# Fitting a minibinder to a GntR-family regulator

The starting design is a helical minibinder of 93 residues that rests its second and third helices against a GntR-family transcriptional regulator.

Target sequence: MHIQLDPRSNTPIWEQIVQNIKELVLKNMLAPSDKLPSVRELASLLVINPNTVSKAYQELERQGIIETLRGKGTFVSQSITPTLDERKIAMVEKQFHQLLLEASYLGVTRDKIHDWIDSYYKEIGGNADAESDKLEEND

Starting binder: SPSRGERERQKRAIIERLAPILKVLKARLARLEAEAAAAGAGPDSPEGQAIDALMNAVDRARVLHPRPDPEALPHVLELVRRHGGPEAVALLQ

Predicted starting complex, target first:
């Protein structure tokens, strides 16, 4: 598992771990039922306090991204079903609108925004081989 | 832009500066954790929040120490100033 912490970010380290693991899952670099390192193992790898990792794992568990199986360890949830929370979705949309507003003041065009979106989804889908015939044939 | 030798000198200076700060921060973190445990203070308490902020400062300094990044250093020093306590702040001078 490859987690990169950004020392220049204002985001707390535990929150960076949460975001990194969620992104690895979205990119299929961590698949459902994949085993994560233990809290102690990941803390050793990142050279951080185990309690920081524990906090990150608790939040990932609360979000349904990972689950802990007694005596077996911690795993990517076998069924990662996003909780359809209309309030959280609306909050994400509002935040996105604020980013679009700031981008507009920086002169970022609509076409550039679309390029950013396409590039990100290509990055997420590239590891899953989204161009595989099984995905295209189902359409 | 800095020469290769100058960049190497900057990295060594960061490492040397962070080492004593890390020692003080880790000691303070251990003390705050012990005090919170003795008081039965939970993670959402003011004590728990102070521990979280200091833990973040310790973690960032630990990550930065073996791989110095001059652009990340000001943020780490600001966290030390805010959360590191008087001993750590004294080392920032």
């Amino acid at each position: 598992m490859h987690i990169q912490l950004d020392p220049r970010s204002n985001t707390p380290i535990w929150e960076q771990i949460v975001q990194n693991i969620k992104e690895l899952v979205l990119k299929n670099m961590l698949a459902p039922s994949d085993k994560l390192p233990s809290v102690r193992e990941l803390a050793s790898l990142l050279v951080i306090n185990p309690n920081t990792v524990s906090k990150a794992y608790q939040e990932l568990e609360r979000q349904g991204i990972i689950e802990t199986l007694r005596g077996k360890g911690t795993f990517v949830s076998q069924s990662i079903t996003p909780t359809l929370d209309e309030r959280k979705i609306a909050m994400v949309e509002k935040q996105f609108h604020q980013l679009l507003l700031e981008a507009s003041y920086l002169g970022v065009t609509r076409d550039k925004i679309h390029d950013w979106i396409d590039s990100y989804y290509k990055e997420i889908g590239g590891n899953a081989d989204a161009e595989s015939d099984k995905l295209e044939e189902n359409d | 832009s800095p020469s290769r030798g100058e960049r190497e000198r900057q990295k060594r200076a960061i490492i040397e500066r962070l080492a004593p700060i890390l020692k003080v921060l880790k000691a303070r973190l251990a003390r705050l954790e012990a005090e919170a445990a003795a008081a039965g203070a939970g993670p959402d308490s003011p004590e728990g929040q102070a521990i979280d902020a200091l833990m973040n400062a310790v973690d960032r300094a630990r990550v930065l120490h073996p791989r110095p990044d001059p652009e990340a250093l000001p943020h780490v020093l600001e966290l030390v100033r805010r959360h590191g306590g008087p001993e750590a702040v004294a080392l920032l001078q």

The binder's second helix runs from the target's Lys55, past the stretch from Val47 to Thr52, to its N-terminal loop. The third helix meets that loop around the target's Arg8. All structures and binding effects here are computed predictions, not experimental findings. Each step makes one or two replacements in the parent, the best design so far.

## The middle of the second helix

How do Val63Pro and Glu71Val alter the interaction? The binder's Val63 grazes the target's Leu5 and Leu46 to Ile48, while Glu71 packs and forms a salt bridge with the target's Arg8. Predicted binding is greatly diminished, and no reliable pose emerges. Proline may disrupt the helix and valine cannot keep the salt bridge, so either could be responsible.

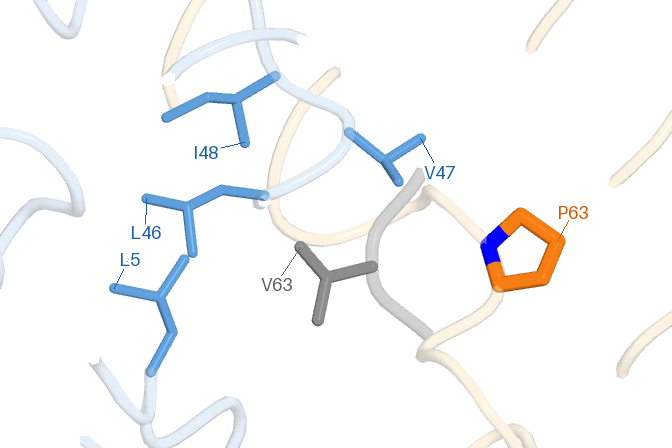
Val63Pro laid onto the parent's pose near the target's Leu5 and Leu46 to Ile48, with the old side chain gray, the new one orange and target residues blue. These views use one predicted model apiece and draw its polar contacts as dashes; a bond that most other predictions lack is treated as absent in the text.

Where does a variant with Asp59Tyr and Arg60Ile stand? Asp59 packs on the target's Ile48 and hydrogen-bonds to Thr52 and the Asn49 backbone. Arg60 lies against the target's Ile13 and bonds to the backbone of Pro7, Ser9 and Thr11. The variant is predicted far behind the parent, with its placement uncertain. Giving up two sets of hydrogen bonds at once probably costs too much.

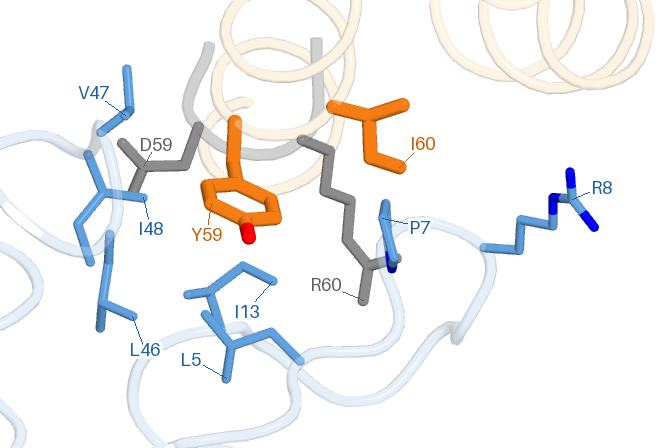
Asp59Tyr and Arg60Ile among the target's Pro7, Ile13 and Ile48.

What is the likely effect of Val63Ile, where valine only skims the target's hydrophobic residues? Likely a gain in binding, and this becomes the parent. Isoleucine packs on the target's Ile48, apparently because its extra carbon closes a small gap.

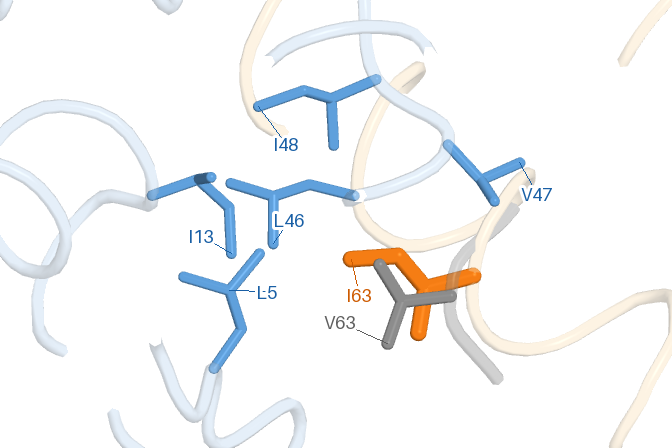
Val63Ile beside the target's Leu5, Ile13 and Ile48.

## Along the N-terminal loop and Ile48

What does Ala72Glu do, given that alanine packs on the target's Pro7 and Arg8? The predicted effect is negative. Glutamate keeps Pro7 and bonds to the Arg8 backbone, but forms no salt bridge, and the binder's His75 stops packing on the target's Asn10. This close approach may suit a small nonpolar side chain.

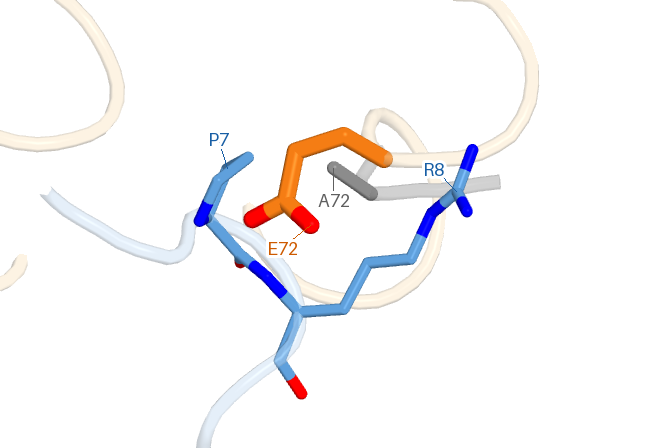
Ala72Glu with the target's Pro7 and Arg8.

How does Asn56Lys change the interaction? Asparagine rests on the target's Pro12 and hydrogen-bonds to the Ile13 backbone. The modelled interaction is much weaker, without a dependable pose. Lysine is longer and cannot accept a hydrogen bond, so it probably cannot reproduce that fit.

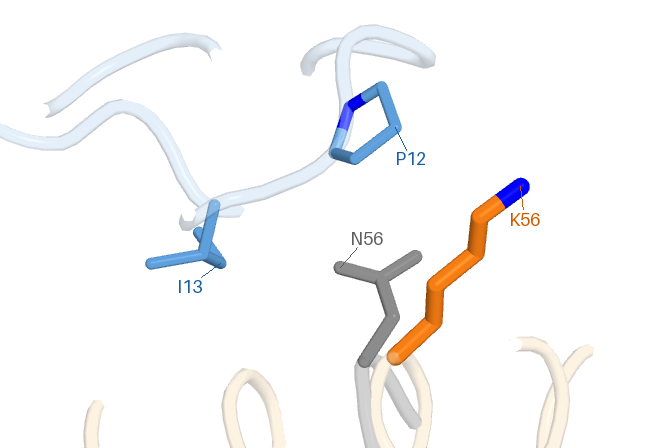
Asn56Lys next to the target's Pro12 and Ile13.

Where does Asp59Ser leave the design? Aspartate sits against the target's Ile48 and Thr52, bonding to Thr52 and the Asn49 backbone. The prediction puts it far behind, with no settled placement. Serine is presumably too short to serve both partners.

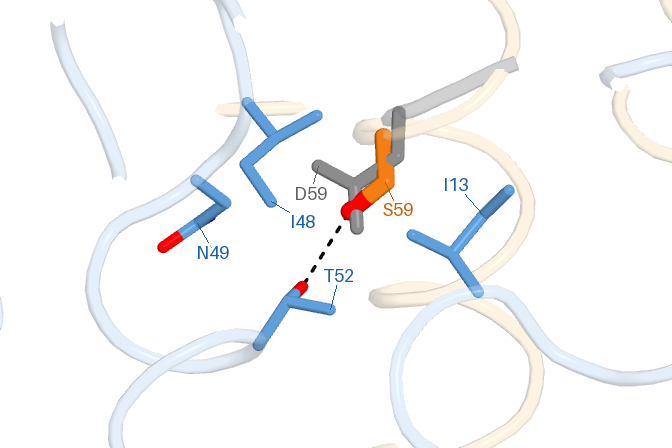
Asp59Ser near the target's Ile48, Asn49 and Thr52.

What should we expect from Arg60Gln with Ala72Ser? Arg60 makes three backbone bonds to the target's loop, and Ala72 touches its Pro7 and Arg8. Likely a loss in binding. Gln60 packs on Pro7 and Ile13 without those bonds, while Ser72 swaps packing for a hydrogen bond to Arg8. New contacts from the binder's Ile63 and His75 seem not to compensate, though the two replacements cannot be judged separately.

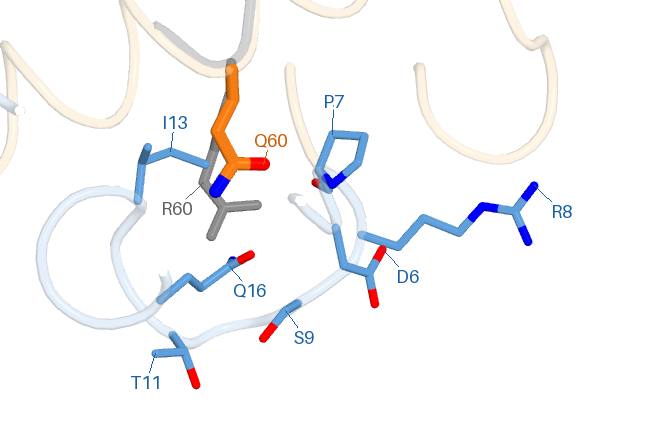
Arg60Gln facing the target's Pro7, Ser9, Thr11 and Ile13.

Which way does Ile63Thr move binding, when isoleucine packs on the target's Ile48? The computed effect is strongly negative, and the pose becomes unreliable. Threonine is about the size of the original valine, which did give a pose, so its hydroxyl in a hydrophobic patch is the likely problem.

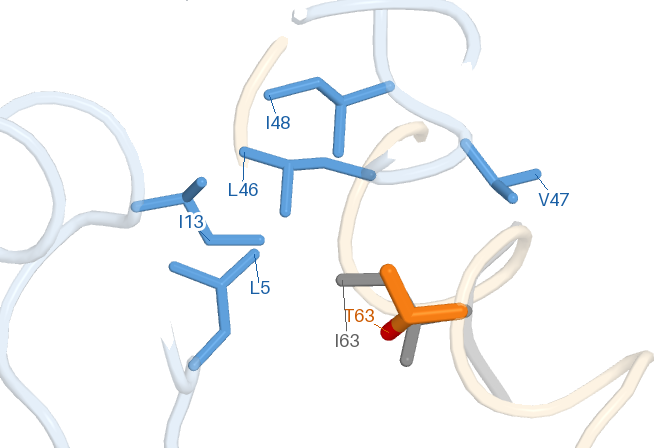
Ile63Thr amid the target's Leu5, Ile13 and Ile48.

How does Asp59Arg, replacing the aspartate bonded to the target's Asn49 and Thr52, affect the interaction? It is predicted to be sharply diminished, with no trustworthy pose. Taken with serine, this suggests that the site needs a compact hydrogen-bond acceptor of aspartate's reach.

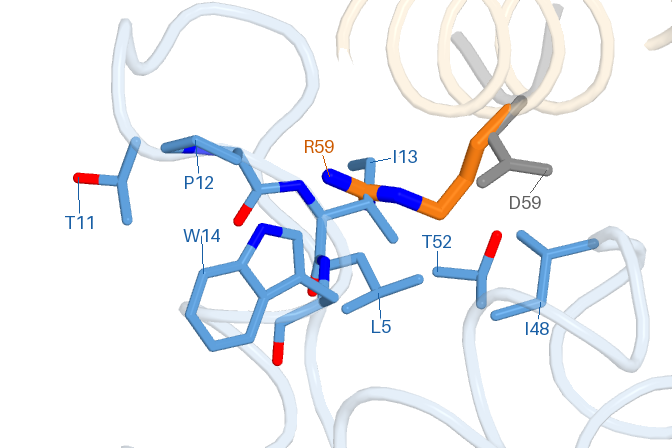
Asp59Arg laid onto the parent's pose near the target's Ile13, Ile48 and Thr52.

## The fourth helix and the face toward Val47 to Thr52

Where does Val89Ala stand, in the fourth helix where valine has no steady target contact? Its predicted binding is about level, and the parent is kept. Alanine makes no steady contact either, which probably explains the result, although the binder's Ile63 picks up the target's Leu5.

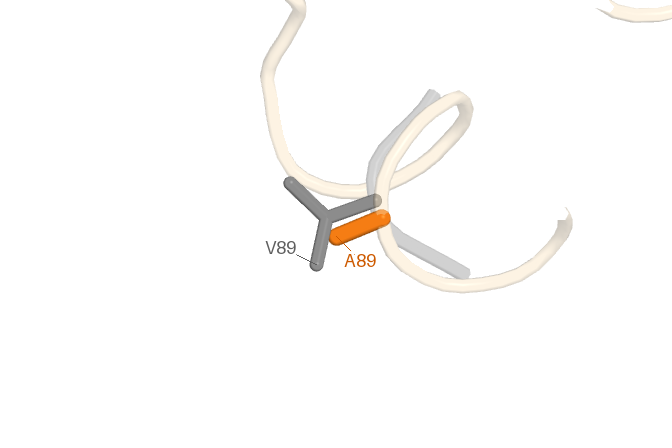
Val89Ala, with no target residue near enough to draw.

What is Met55Ala likely to do? Methionine lies across the target's Asn49, Asn51 and Thr52. A large loss of binding is expected. Alanine holds none of those contacts, and the binder's His75 slips off the target's Asn10, though Ile63 gains Leu5. Even this polar surface appears to need a long side chain covering it.

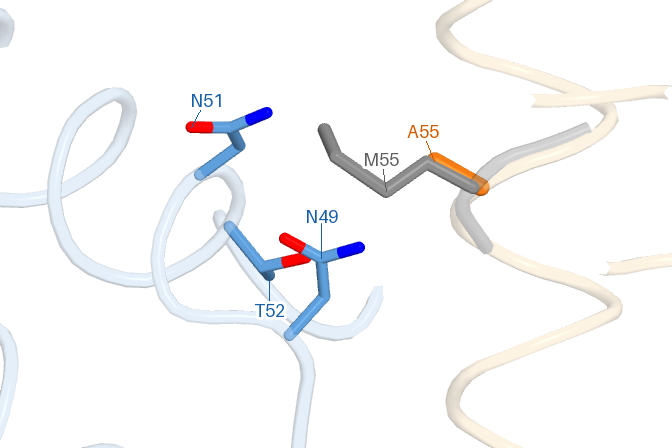
Met55Ala opposite the target's Asn49, Asn51 and Thr52.

What is the verdict on Arg62Gln with Pro66Ala? In the parent, Arg62 only brushes the target's Val47 to Asn49, and Pro66 has no lasting contact. The prediction is positive, and both are carried forward. Gln62 packs on Val47 and bonds to its backbone, Ala66 grazes it, and His75 loses its packing on the target's Asn10. The new bond may help, as may removing proline from a helix, but neither replacement is tested alone.

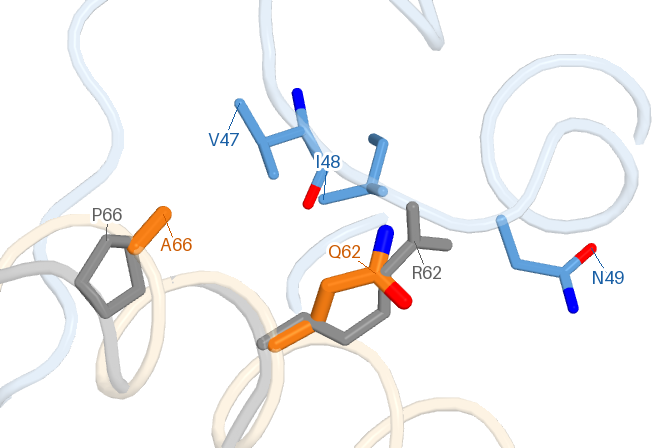
Arg62Gln and Pro66Ala by the target's Val47, Ile48 and Asn49.

How do Gln62Trp and His75Ser alter things? Gln62 holds the target's Val47, while His75 lightly touches its Pro7, Ser9 and Asn10. The modelled interaction is diminished. Tryptophan packs on Val47 and Ile48 but drops the backbone bond, and serine just reaches Pro7. Added packing may not repay the lost bond, though serine could share the blame.

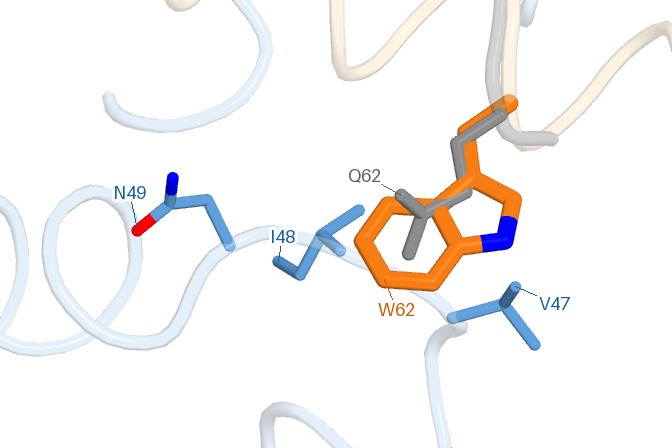
Gln62Trp against the target's Val47, Ile48 and Asn49.

Where does Met55His rank, replacing the methionine spread over the target's Asn49, Asn51 and Thr52? Far behind in predicted binding, with the pose in doubt. A rigid, polar ring probably cannot follow this surface as a flexible chain does.

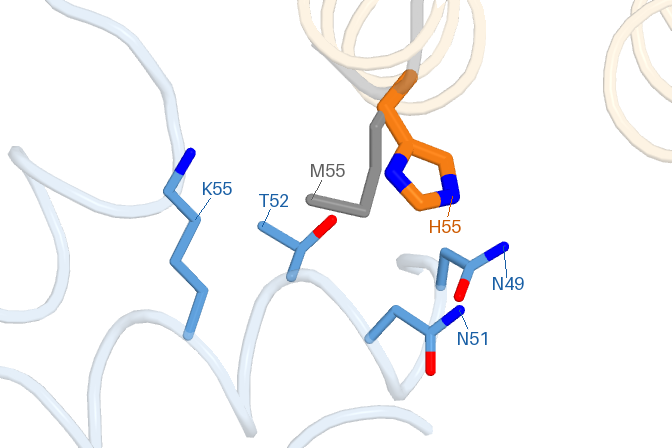
Met55His near the target's Asn49, Asn51, Thr52 and Lys55.

## The loop around Arg8 and the edges of the interface

What is the likely effect of Arg60Tyr? Arginine packs on the target's Ile13 and bonds to the backbone of Pro7, Ser9 and Thr11. A gain is predicted, and this is the new parent. Tyrosine keeps the Ser9 and Thr11 bonds, adds one to the target's Gln16, and packs on Pro7 and Ile13. The binder's Ile63 also reaches Ile13, and His75 engages Ser9 and Asn10. Tyrosine seems to combine the packing seen with glutamine and much of arginine's hydrogen bonding.

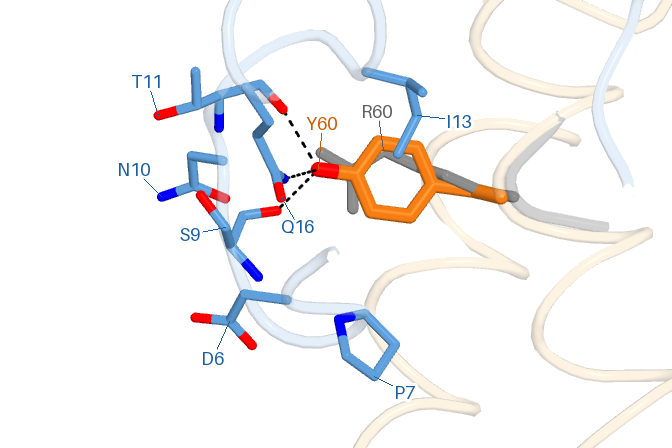
Arg60Tyr with the target's Pro7, Ser9, Thr11, Ile13 and Gln16.

What does Glu47Asp do at a binder position with no steady target contact? It is computed to be neutral, so the parent stays. Aspartate keeps the charge and likewise stays clear of the target.

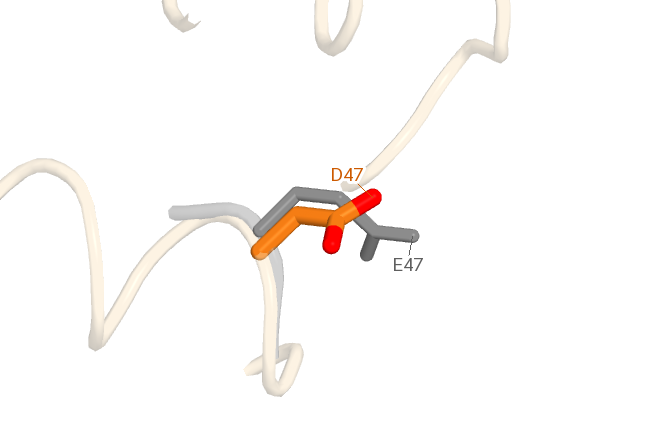
Glu47Asp, with no target residue close enough to show.

How does Asp69Asn alter the interaction, given the aspartate's salt bridge to the target's Arg8? Predicted binding is essentially unaltered, and the replacement is not kept. Asparagine merely grazes Pro7, but the binder's His75 now packs on Arg8. With Glu71 still paired to that arginine, a second salt bridge may be dispensable.

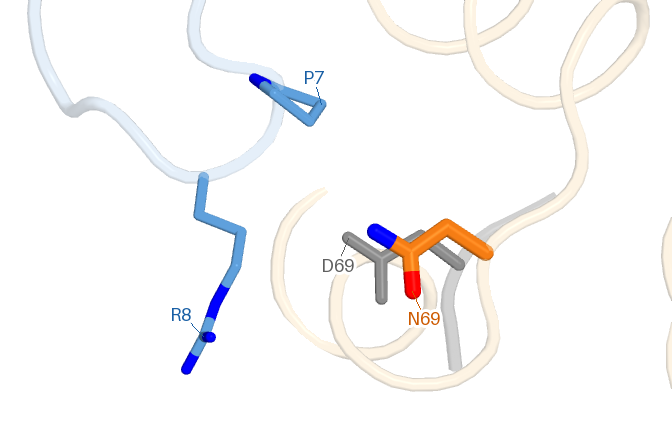
Asp69Asn beside the target's Pro7 and Arg8.

Where do Ala66Met and Asp69Val leave the design? Ala66 now packs on the target's Val47, and Asp69 pairs with its Arg8. The variant is predicted behind the parent. Methionine still packs on Val47, while valine only skims Pro7. The binder's Ala72 gains packing on Arg8, but Glu71 loses it, and Gln62 loses its backbone bond. Since asparagine gave up the salt bridge harmlessly, crowding at 66 or valine's poor fit in the binder's loop seems the likelier cause.

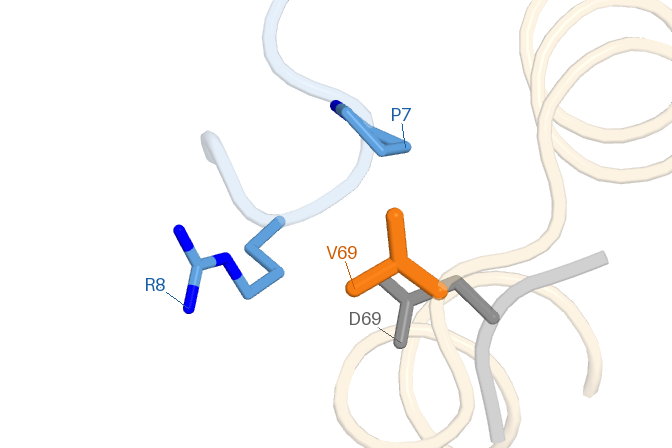
Asp69Val near the target's Pro7 and Arg8.

## What this target wants

The best design carries Arg60Tyr, Arg62Gln, Val63Ile and Pro66Ala. It is predicted to bind far better than the start, with a confidently modelled interface.

Final binder: SPSRGERERQKRAIIERLAPILKVLKARLARLEAEAAAAGAGPDSPEGQAIDALMNAVDYAQILHARPDPEALPHVLELVRRHGGPEAVALLQ

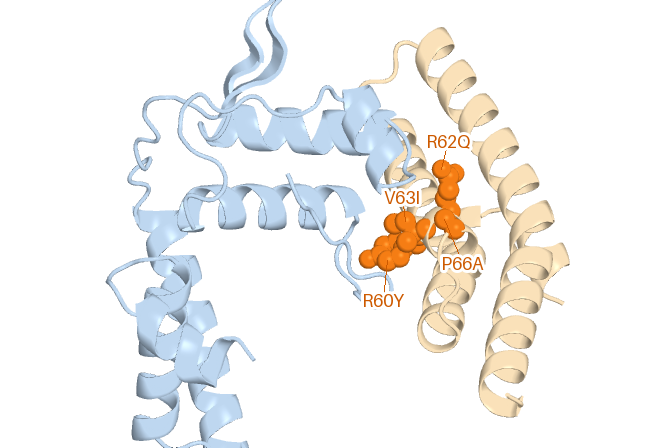
The final complex, with the target pale blue, the binder pale orange and the replaced side chains as orange spheres.

The predictions favor an interface carried by the binder's second helix. They call for long, flexible Met55 over the target's Asn49 to Thr52, and compact hydrogen-bonding Asn56 and Asp59 against its backbone. Position 60 does best with tyrosine, which both packs and bonds along the N-terminal loop, and position 63 with hydrophobic isoleucine against the target's Ile13 and Ile48. Near the target's Val47, the favored pair is Gln62 with a small Ala66.

Farther along the binder, the predictions support keeping Ala72 small and nonpolar, while position 69 tolerates losing its charge to asparagine. They warn against shortening or stiffening residue 55, putting lysine at 56, resizing the aspartate at 59, or placing a polar group at 63.